# Antibody recognition of a glyoxalase-like protein

The target is a glyoxalase-like domain-containing protein from Bacillota: MTKIIKLFKFGGKIMSETKNDKDFSIRICSIVIDCKDANTLADFYANLLGWQKHADNPEWISVRKPGIYPFLLFQEEAYYKAPVWPDTPNEQQKSIHFDFAVSDVKKAIHHAIDCGATVAPVQFSEDWTVMIDPAGHPFCICQG

The starting binder is an antibody Fv: VH: EVQLVESGGGLIQPGGSLRLSCAASGLTEGLIRMSWVRQAPGKGLEWVSVIVTDRLANYADSVKGRFTISRDNSKNTLYLQMNSLRAEDTAVYYCARLYREEESWGQGTLVTVSS VL: DIQMTQSPSSLSASVGDRVTITCQASQDIGFLLNWYQQKPGKAPKLLIYDIDNLQTGVPSRFSGSGSGTDFTFTISSLQPEDIATYYCQQDLSPEGTFGQGTRLEIK

Structure prediction before any mutation:
């Protein structure tokens, strides 16, 4: 099926219209991560990913790699409470988390620890490893 | 060939202060995940403190509030500021890099706290 | 906090003996267990990382095994230069904690 539709002037034949996209576009430009100390958490993710930290404004701290979206934003919250792992009734619940696909799981776990993460004390799968970042957010390392 | 050399140990009275230094060379990624580990005479190894970044450090409960780990990346030097010293802080203090296969230890520096 | 308990606290053995030291963690630590050797008057030295991987330059008579909470360090044929104290260490976080140590002496 050709996607090239130019003119409705072709005789009585209306060319079939294949639309591969909507009439507008959506993309994720950033993910905002709540924390108590944005500089400390941004350092962790910049070191983990090998991305650049942008901290010119202490109230607007990001971690980015040129040309790669989304980038990470770190937002200090006055009432931030770290999630409790594992899920426990009436305690602060986790929410959105990262899954990081890696080429070598053991090396990636060591790298994350060297950057400041902790292996979560309770694990539920052999297919991924739950880590805790310096702000208390759980995230997963899995084989890519 | 990572090399770590501690200095600053000595004899001090209870309540006193001391600052230990650890000069590092041969590091490939700087002073990331640097630790102090101590060993009281005739006893085992006890983790004291770790610094991961200038803003991310942690301490054993026994020294929390009294000891401060820091680093000067321009001098490749790790520090441990020890305040309010107690007799039970008497130990050989090791500077250690416990970083994957770049593991390294200094020779240790003796701190003796006695009245 | 993760407690690491070693057994025995000390032992004597003859040259050529098989020596076994155990380490028990208070919770599941996965594969994140290391073994250190400390010779008298010297700094500790990493021998085995991640349960069973020998550090470069470590003789093949040293080995490690185990999983979860129970780990074993073995010297297959004890040599005079193996006189040392041996420590296990958990490595789940940048802090890491050590077992209390096992002093090994030659008869």
């Amino acid at each position: 099926m050709t996607k090239i539709i130019k003119l409705f002037k072709f005789g009585g034949k209306i060319m079939s219209e294949t639309k591969n996209d909507k009439d507008f576009s959506i993309r994720i430009c950033s993910i905002v991560i709540d924390c108590k100390d944005a500089n400390t958490l941004a350092d962790f993710y910049a070191n983990l990913l090998g991305w650049q930290k942008h901290a010119d404004n202490p109230e607007w701290i990001s971690v980015r790699k040129p040309g790669i979206y989304p980038f990470l934003l770190f937002q200090e919250e006055a009432y931030y409470k770290a999630p409790v792992w594992p899920d426990t009734p009436n305690e602060q619940q986790k929410s959105i988390h990262f899954d990081f696909a890696v080429s070598d799981v053991k090396k990636a776990i060591h790298h994350a620890i060297d950057c400041g993460a902790t292996v979560a004390p309770v694990q539920f799968s052999e297919d991924w490893t739950v880590m805790i970042d310096p702000a208390g957010h759980p995230f997963c390392i899995c084989q890519g | 060939e990572v090399q770590l050399v501690e200095s600053g140990g000595g004899l001090i009275q209870p309540g006193g202060s001391l600052r230990l230094s650890c000069a590092a060379s041969g590091l490939t990624e700087g002073l990331i995940r640097m630790s102090w580990v101590r060993q009281a005479p005739g006893k085992g190894l006890e983790w004291v403190s770790v610094i991961v970044t200038d803003r991310l450090a942690n301490y054993a409960d026994s020294v929390k509030g009294r000891f401060t780990i820091s680093r000067d990346n321009s001098k490749n030097t790790l520090y441990l500021q020890m305040n309010s010293l107690r007799a039970e802080d008497t130990a050989v203090y090791y500077c250690a890099r416990l970083y994957r296969e770049e593991e390294s230890w200094g020779q240790g520096t003796l701190v003796t706290v006695s009245s | 906090d993760i407690q690491m308990t070693q057994s025995p606290s000390s032992l004597s053995a003859s040259v050529g003996d098989r020596v076994t030291i155990t380490c028990q963690a208070s919770q599941d630590i996965g594969f994140l267990l290391n073994w250190y050797q400390q010779k008298p008057g010297k700094a500790p030295k990493l021998l085995i990382y991640d349960i069973d991987n020998l550090q470069t330059g470590v003789p093949s008579r040293f080995s490690g095994s185990g999983s979860g909470t129970d780990f074993t360090f073995t010297i297959s044929s004890l040599q005079p230069e193996d006189i040392a104290t041996y420590y296990c260490q958990q490595d789940l976080s940048p802090e890491g904690t050590f077992g209390q140590g096992t002093r090994l002496e030659i008869k």

The site comprises helical stretches at N39–N47 and K106–C115, loop residues from G116 to Q123, and P134. The heavy chain mainly faces T40 and D114–G116, while the light chain covers I109, H110, I113 and V119. Antibody residues are marked heavy or light and numbered sequentially along each chain; unmarked residues are the target's.

All structures and effects on binding here are computed, not measured. Each mutant is made from, and compared with, the best design so far, called the template.

## 1. Heavy T53V + heavy L56F

If heavy T53V + heavy L56F is applied, binding is predicted to fall sharply. In the template, heavy T53 grazes D43 and N47, and heavy L56 rests against T40, G116 and P134. The mutant cannot be placed reliably, so crowding by the new ring is only a possibility.

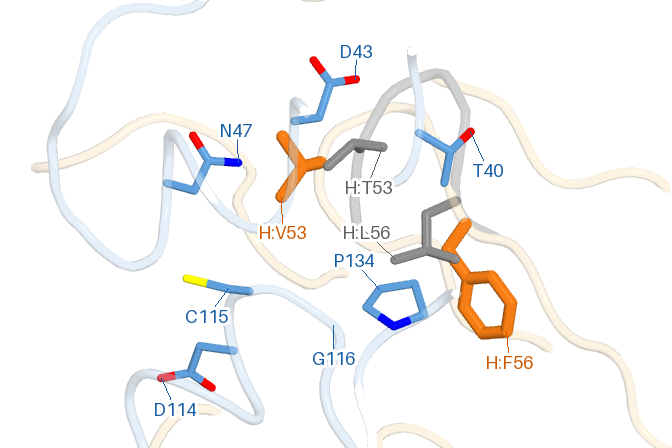
Heavy T53V + heavy L56F laid onto the template's pose near T40, D43, N47 and P134, with old side chains gray, new ones orange and target residues blue. Throughout, dashed lines are the polar contacts of just the one model drawn; the description keeps to bonds found in a majority of the models.

## 2. Light D28E + light L32F

Light D28E + light L32F pushes predicted binding far down. Light D28 only brushes P121, whereas light L32 sits on the hydrophobic patch of I109, I113 and V119. No dependable complex emerges; a rigid ring may fit that patch less well than leucine.

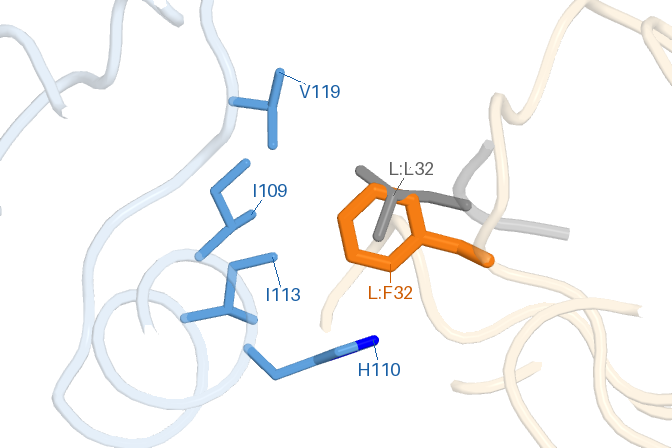
Light L32F beside I109, H110, I113 and V119.

## 3. Light Q27L + light D91Y

The model estimates that light Q27L + light D91Y greatly diminishes binding. Light Q27 scarcely reaches P121, and light D91 skims H110 and I113. These faint contacts do not explain the loss, and the mutant's placement is uncertain.

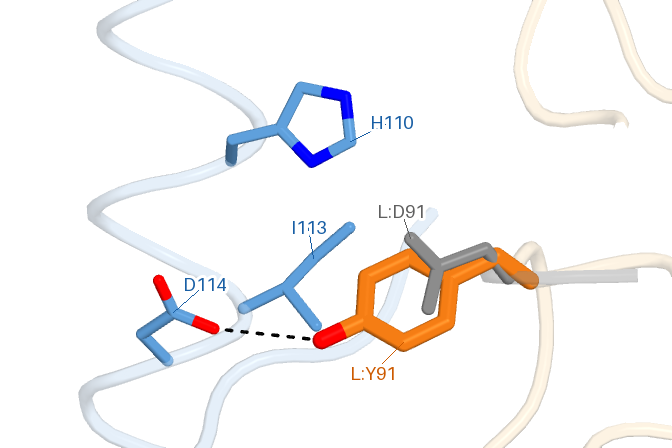
Light D91Y near H110, I113 and D114.

## 4. Heavy R55I + light L92E

Set against the template, heavy R55I + light L92E is predicted to bind worse. Heavy R55 lies on N39 and T40, while light L92 meets V119 through both packing and a backbone-to-backbone hydrogen bond. The new contacts are unresolved, but a carboxylate beside nonpolar V119 could be costly.

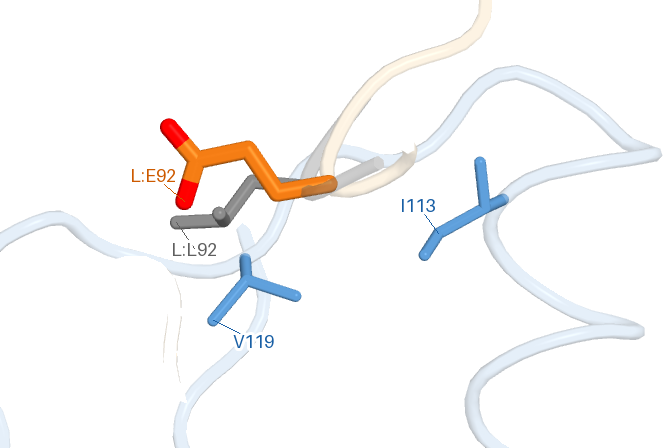
Light L92E next to I113 and V119.

## 5. Heavy Y99F + light P94R

With heavy Y99F + light P94R, binding is expected to go down. Heavy Y99 leans on D114, and light P94 on I113 and G116. One change removes a hydroxyl and the other replaces a compact ring with a long, charged chain. Without a trustworthy structure, neither can be singled out.

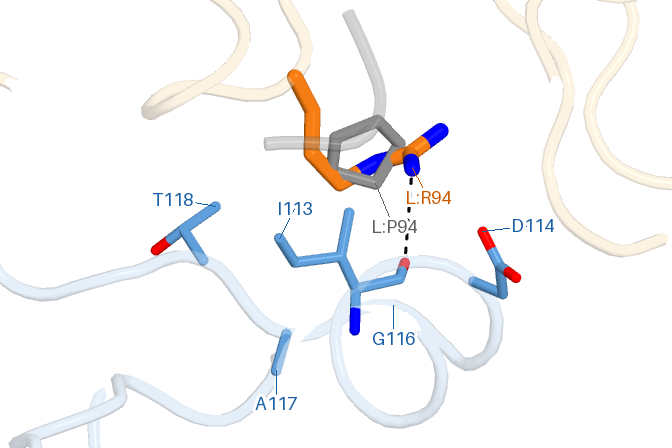
Light P94R with I113, G116 and T118.

## 6. Light F31V + light L32W

Light F31V + light L32W drives computed binding steeply downward. Light F31 covers K106 and I109, adjoining light L32 on the hydrophobic patch. Shrinking one and enlarging the other may spoil their joint fit, although the mutant's orientation is unclear.

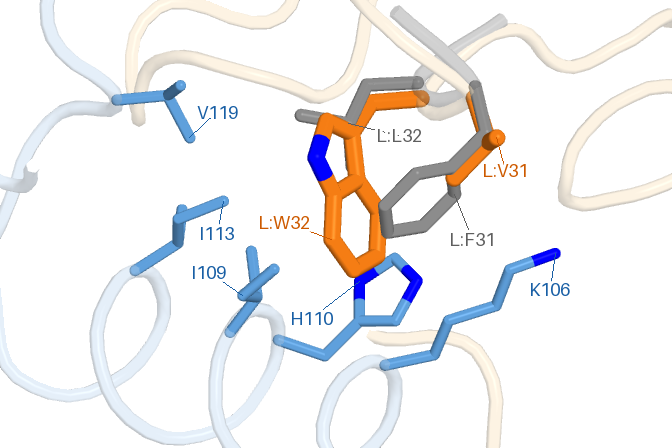
Light F31V + light L32W laid onto the template's pose by K106, I109, I113 and V119.

## 7. Heavy R55T

By the model's estimate, heavy R55T boosts binding. Arginine contacts N39 and T40 but brings its positive charge close to K53. Threonine is short and neutral, and hydrogen-bonds to T40. Both the relieved repulsion and the new bond, which isoleucine's side chain could not offer, plausibly help. This mutant becomes the template.

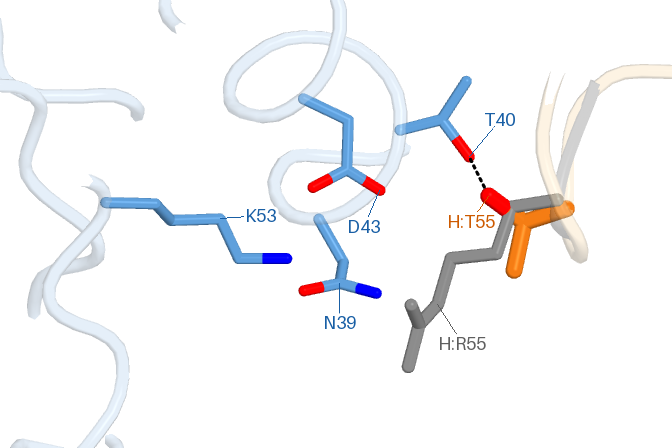
Heavy R55T among N39, T40, D43 and K53.

## 8. Heavy Y99R + light S93G

Compared with the template, heavy Y99R + light S93G is judged better in predicted binding. Heavy R99 keeps tyrosine's packing against D114 and adds a salt bridge. Light G93 gives up serine's packing on T118, merely grazing it, I113 and A117, and light P94 stops resting on I113. The charge pair is a likely contributor, but neither change is tested alone. Both are carried forward.

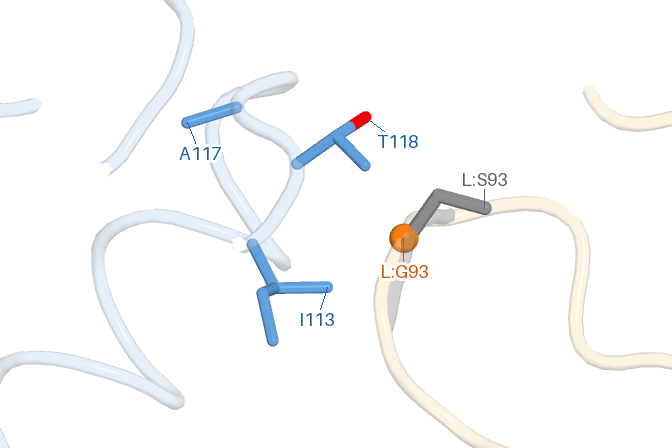
Light S93G alongside I113, A117 and T118.

## 9. Light F31D

If light F31D is introduced, binding is predicted to drop. Aspartate forms a salt bridge with K106, but the ring's packing on K106 and I109 disappears, as does that of light D50 on H110. Nonpolar contact appears to be worth more here than a charge pair, which must compete with water.

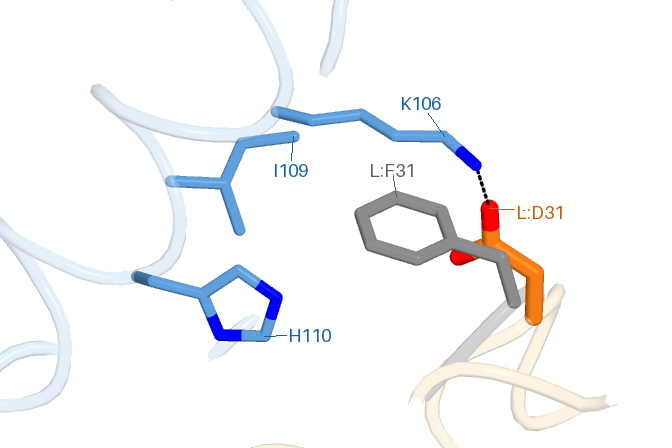
Light F31D facing K106, I109 and H110.

## 10. Heavy V52G + light F31W

Heavy V52G + light F31W sends modelled binding far lower. Glycine removes the side chain that meets C115 and G116, while tryptophan enlarges the ring over K106 and I109. A gap or crowding could be responsible, but no reliable structure shows either.

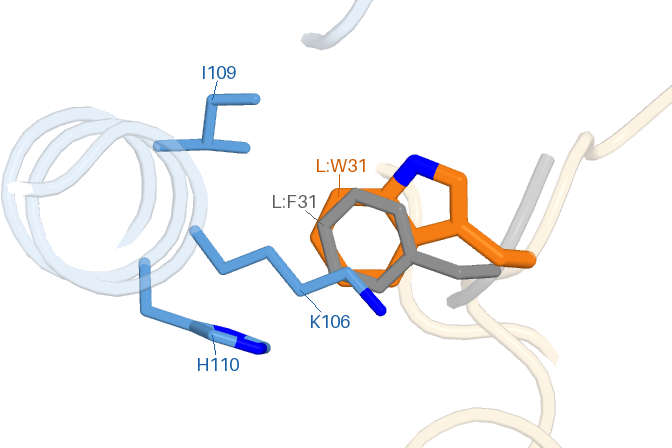
Light F31W near K106, I109 and H110.

## 11. Light D50S

The calculation indicates that light D50S greatly weakens binding. Aspartate both hydrogen-bonds to H110 and presses against it; serine keeps only the bond. This suggests that aspartate's extra reach or negative charge matters beside the histidine.

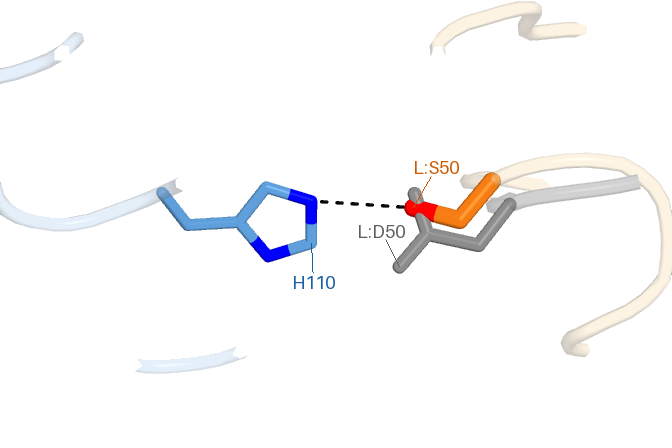
Light D50S opposite H110.

## 12. Heavy V52M + light P94F

Beside the template, heavy V52M + light P94F is predicted to bind much worse. Heavy M52 retains G116 but loses C115. Light F94 keeps G116 and adds T118, and heavy L56 gains packing on G116. Losing valine's fit at C115 may matter, though the contacts hardly explain so large a decline.

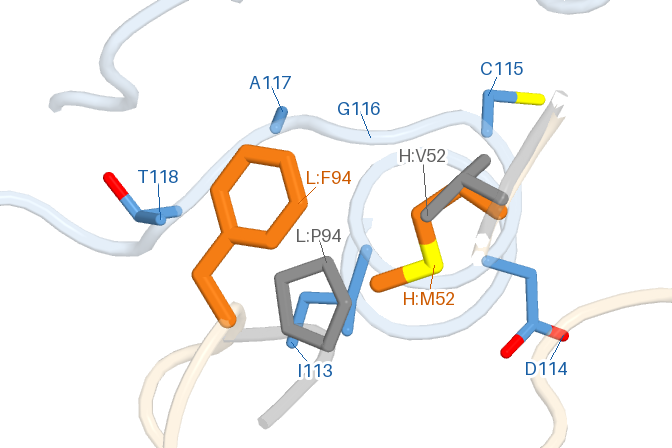
Heavy V52M + light P94F around C115, G116 and T118.

## 13. Light D91L + light L92Y

Once light D91L + light L92Y is applied, binding is expected to fall steeply. Light L91 loses a faint touch on H110, and light Y92 stays against V119 without the backbone hydrogen bond.

Heavy R33 gains packing and a hydrogen bond at I113, but heavy V52 leaves G116 and heavy L56 leaves T40. Heavy R100 loses a hydrogen bond to H110 and nears the like charge of K107. Such scattered effects suggest that the whole antibody shifts.

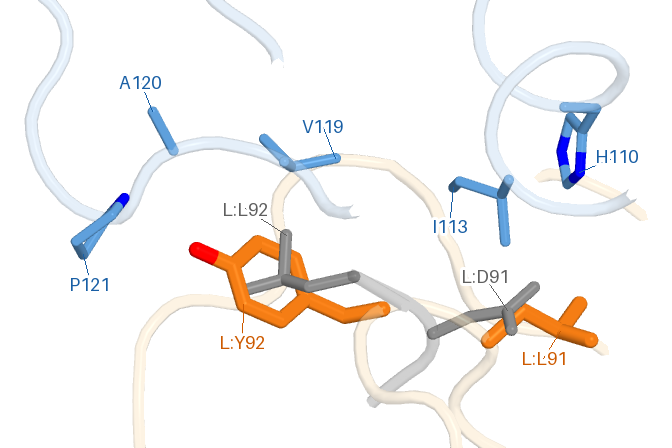
Light D91L + light L92Y beside H110, I113 and V119.

## 14. Light G30F + light G96I

Light G30F + light G96I pushes predicted binding upward. Neither glycine has a lasting target contact. Light F30 now lies on V119 and Q123, while light I96 still makes no consistent contact.

Light F31 gains H110, and light P94 loses G116. Heavy R33 trades its D114 salt bridge for packing on I113 and a hydrogen bond to that residue's backbone. The new ring probably extends the hydrophobic cover, though an indirect effect of light I96 remains possible. Both changes are kept.

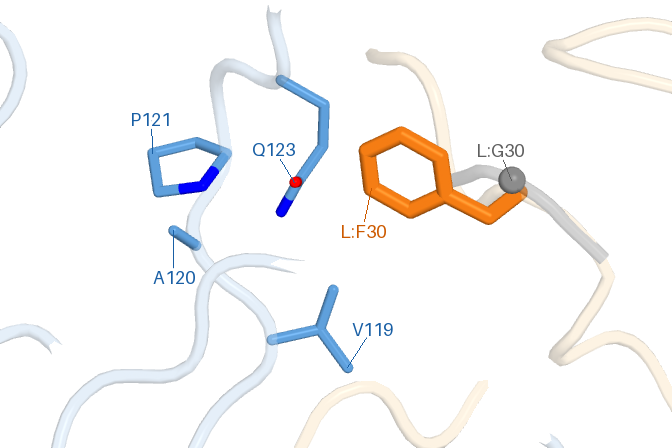
Light G30F with V119, A120, P121 and Q123.

## The resulting design

The best design carries heavy R55T + heavy Y99R + light G30F + light S93G + light G96I. It is predicted to bind far better than the start, with a confidently modelled interface.

Its sequence is: VH: EVQLVESGGGLIQPGGSLRLSCAASGLTEGLIRMSWVRQAPGKGLEWVSVIVTDTLANYADSVKGRFTISRDNSKNTLYLQMNSLRAEDTAVYYCARLRREEESWGQGTLVTVSS VL: DIQMTQSPSSLSASVGDRVTITCQASQDIFFLLNWYQQKPGKAPKLLIYDIDNLQTGVPSRFSGSGSGTDFTFTISSLQPEDIATYYCQQDLGPEITFGQGTRLEIK

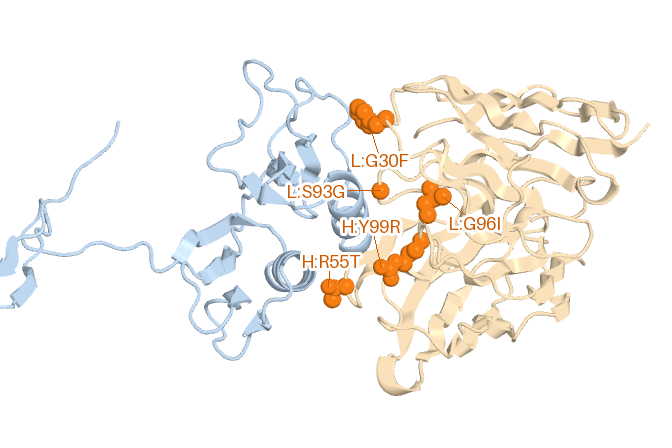
The whole final complex, with the target pale blue, the binder pale orange and side chains that differ from the start as orange spheres.

## What this target wants

The predictions favor nonpolar cover from I109 to V119, supplied by light F30, light F31, light L32 and light L92. Along the target's loop, the backbones of light L92 and light G93 hydrogen-bond to V119 and T118 respectively, and light P94 rests on T118. Heavy V52 covers C115 and G116, and heavy L56 covers T40 and P134.

Polar partners complete the fit: a short, neutral hydroxyl at heavy 55 for T40, aspartate at light 50 for H110, and arginine at heavy 99 for D114. Heavy R33 and heavy R100 also lie against the H110–D114 helix.

Single changes argue against arginine at heavy 55, aspartate at light 31 and serine at light 50. Paired changes warn, less specifically, against aromatics at light 32 or heavy 56, and against replacing heavy V52, light D91, light L92 or light P94.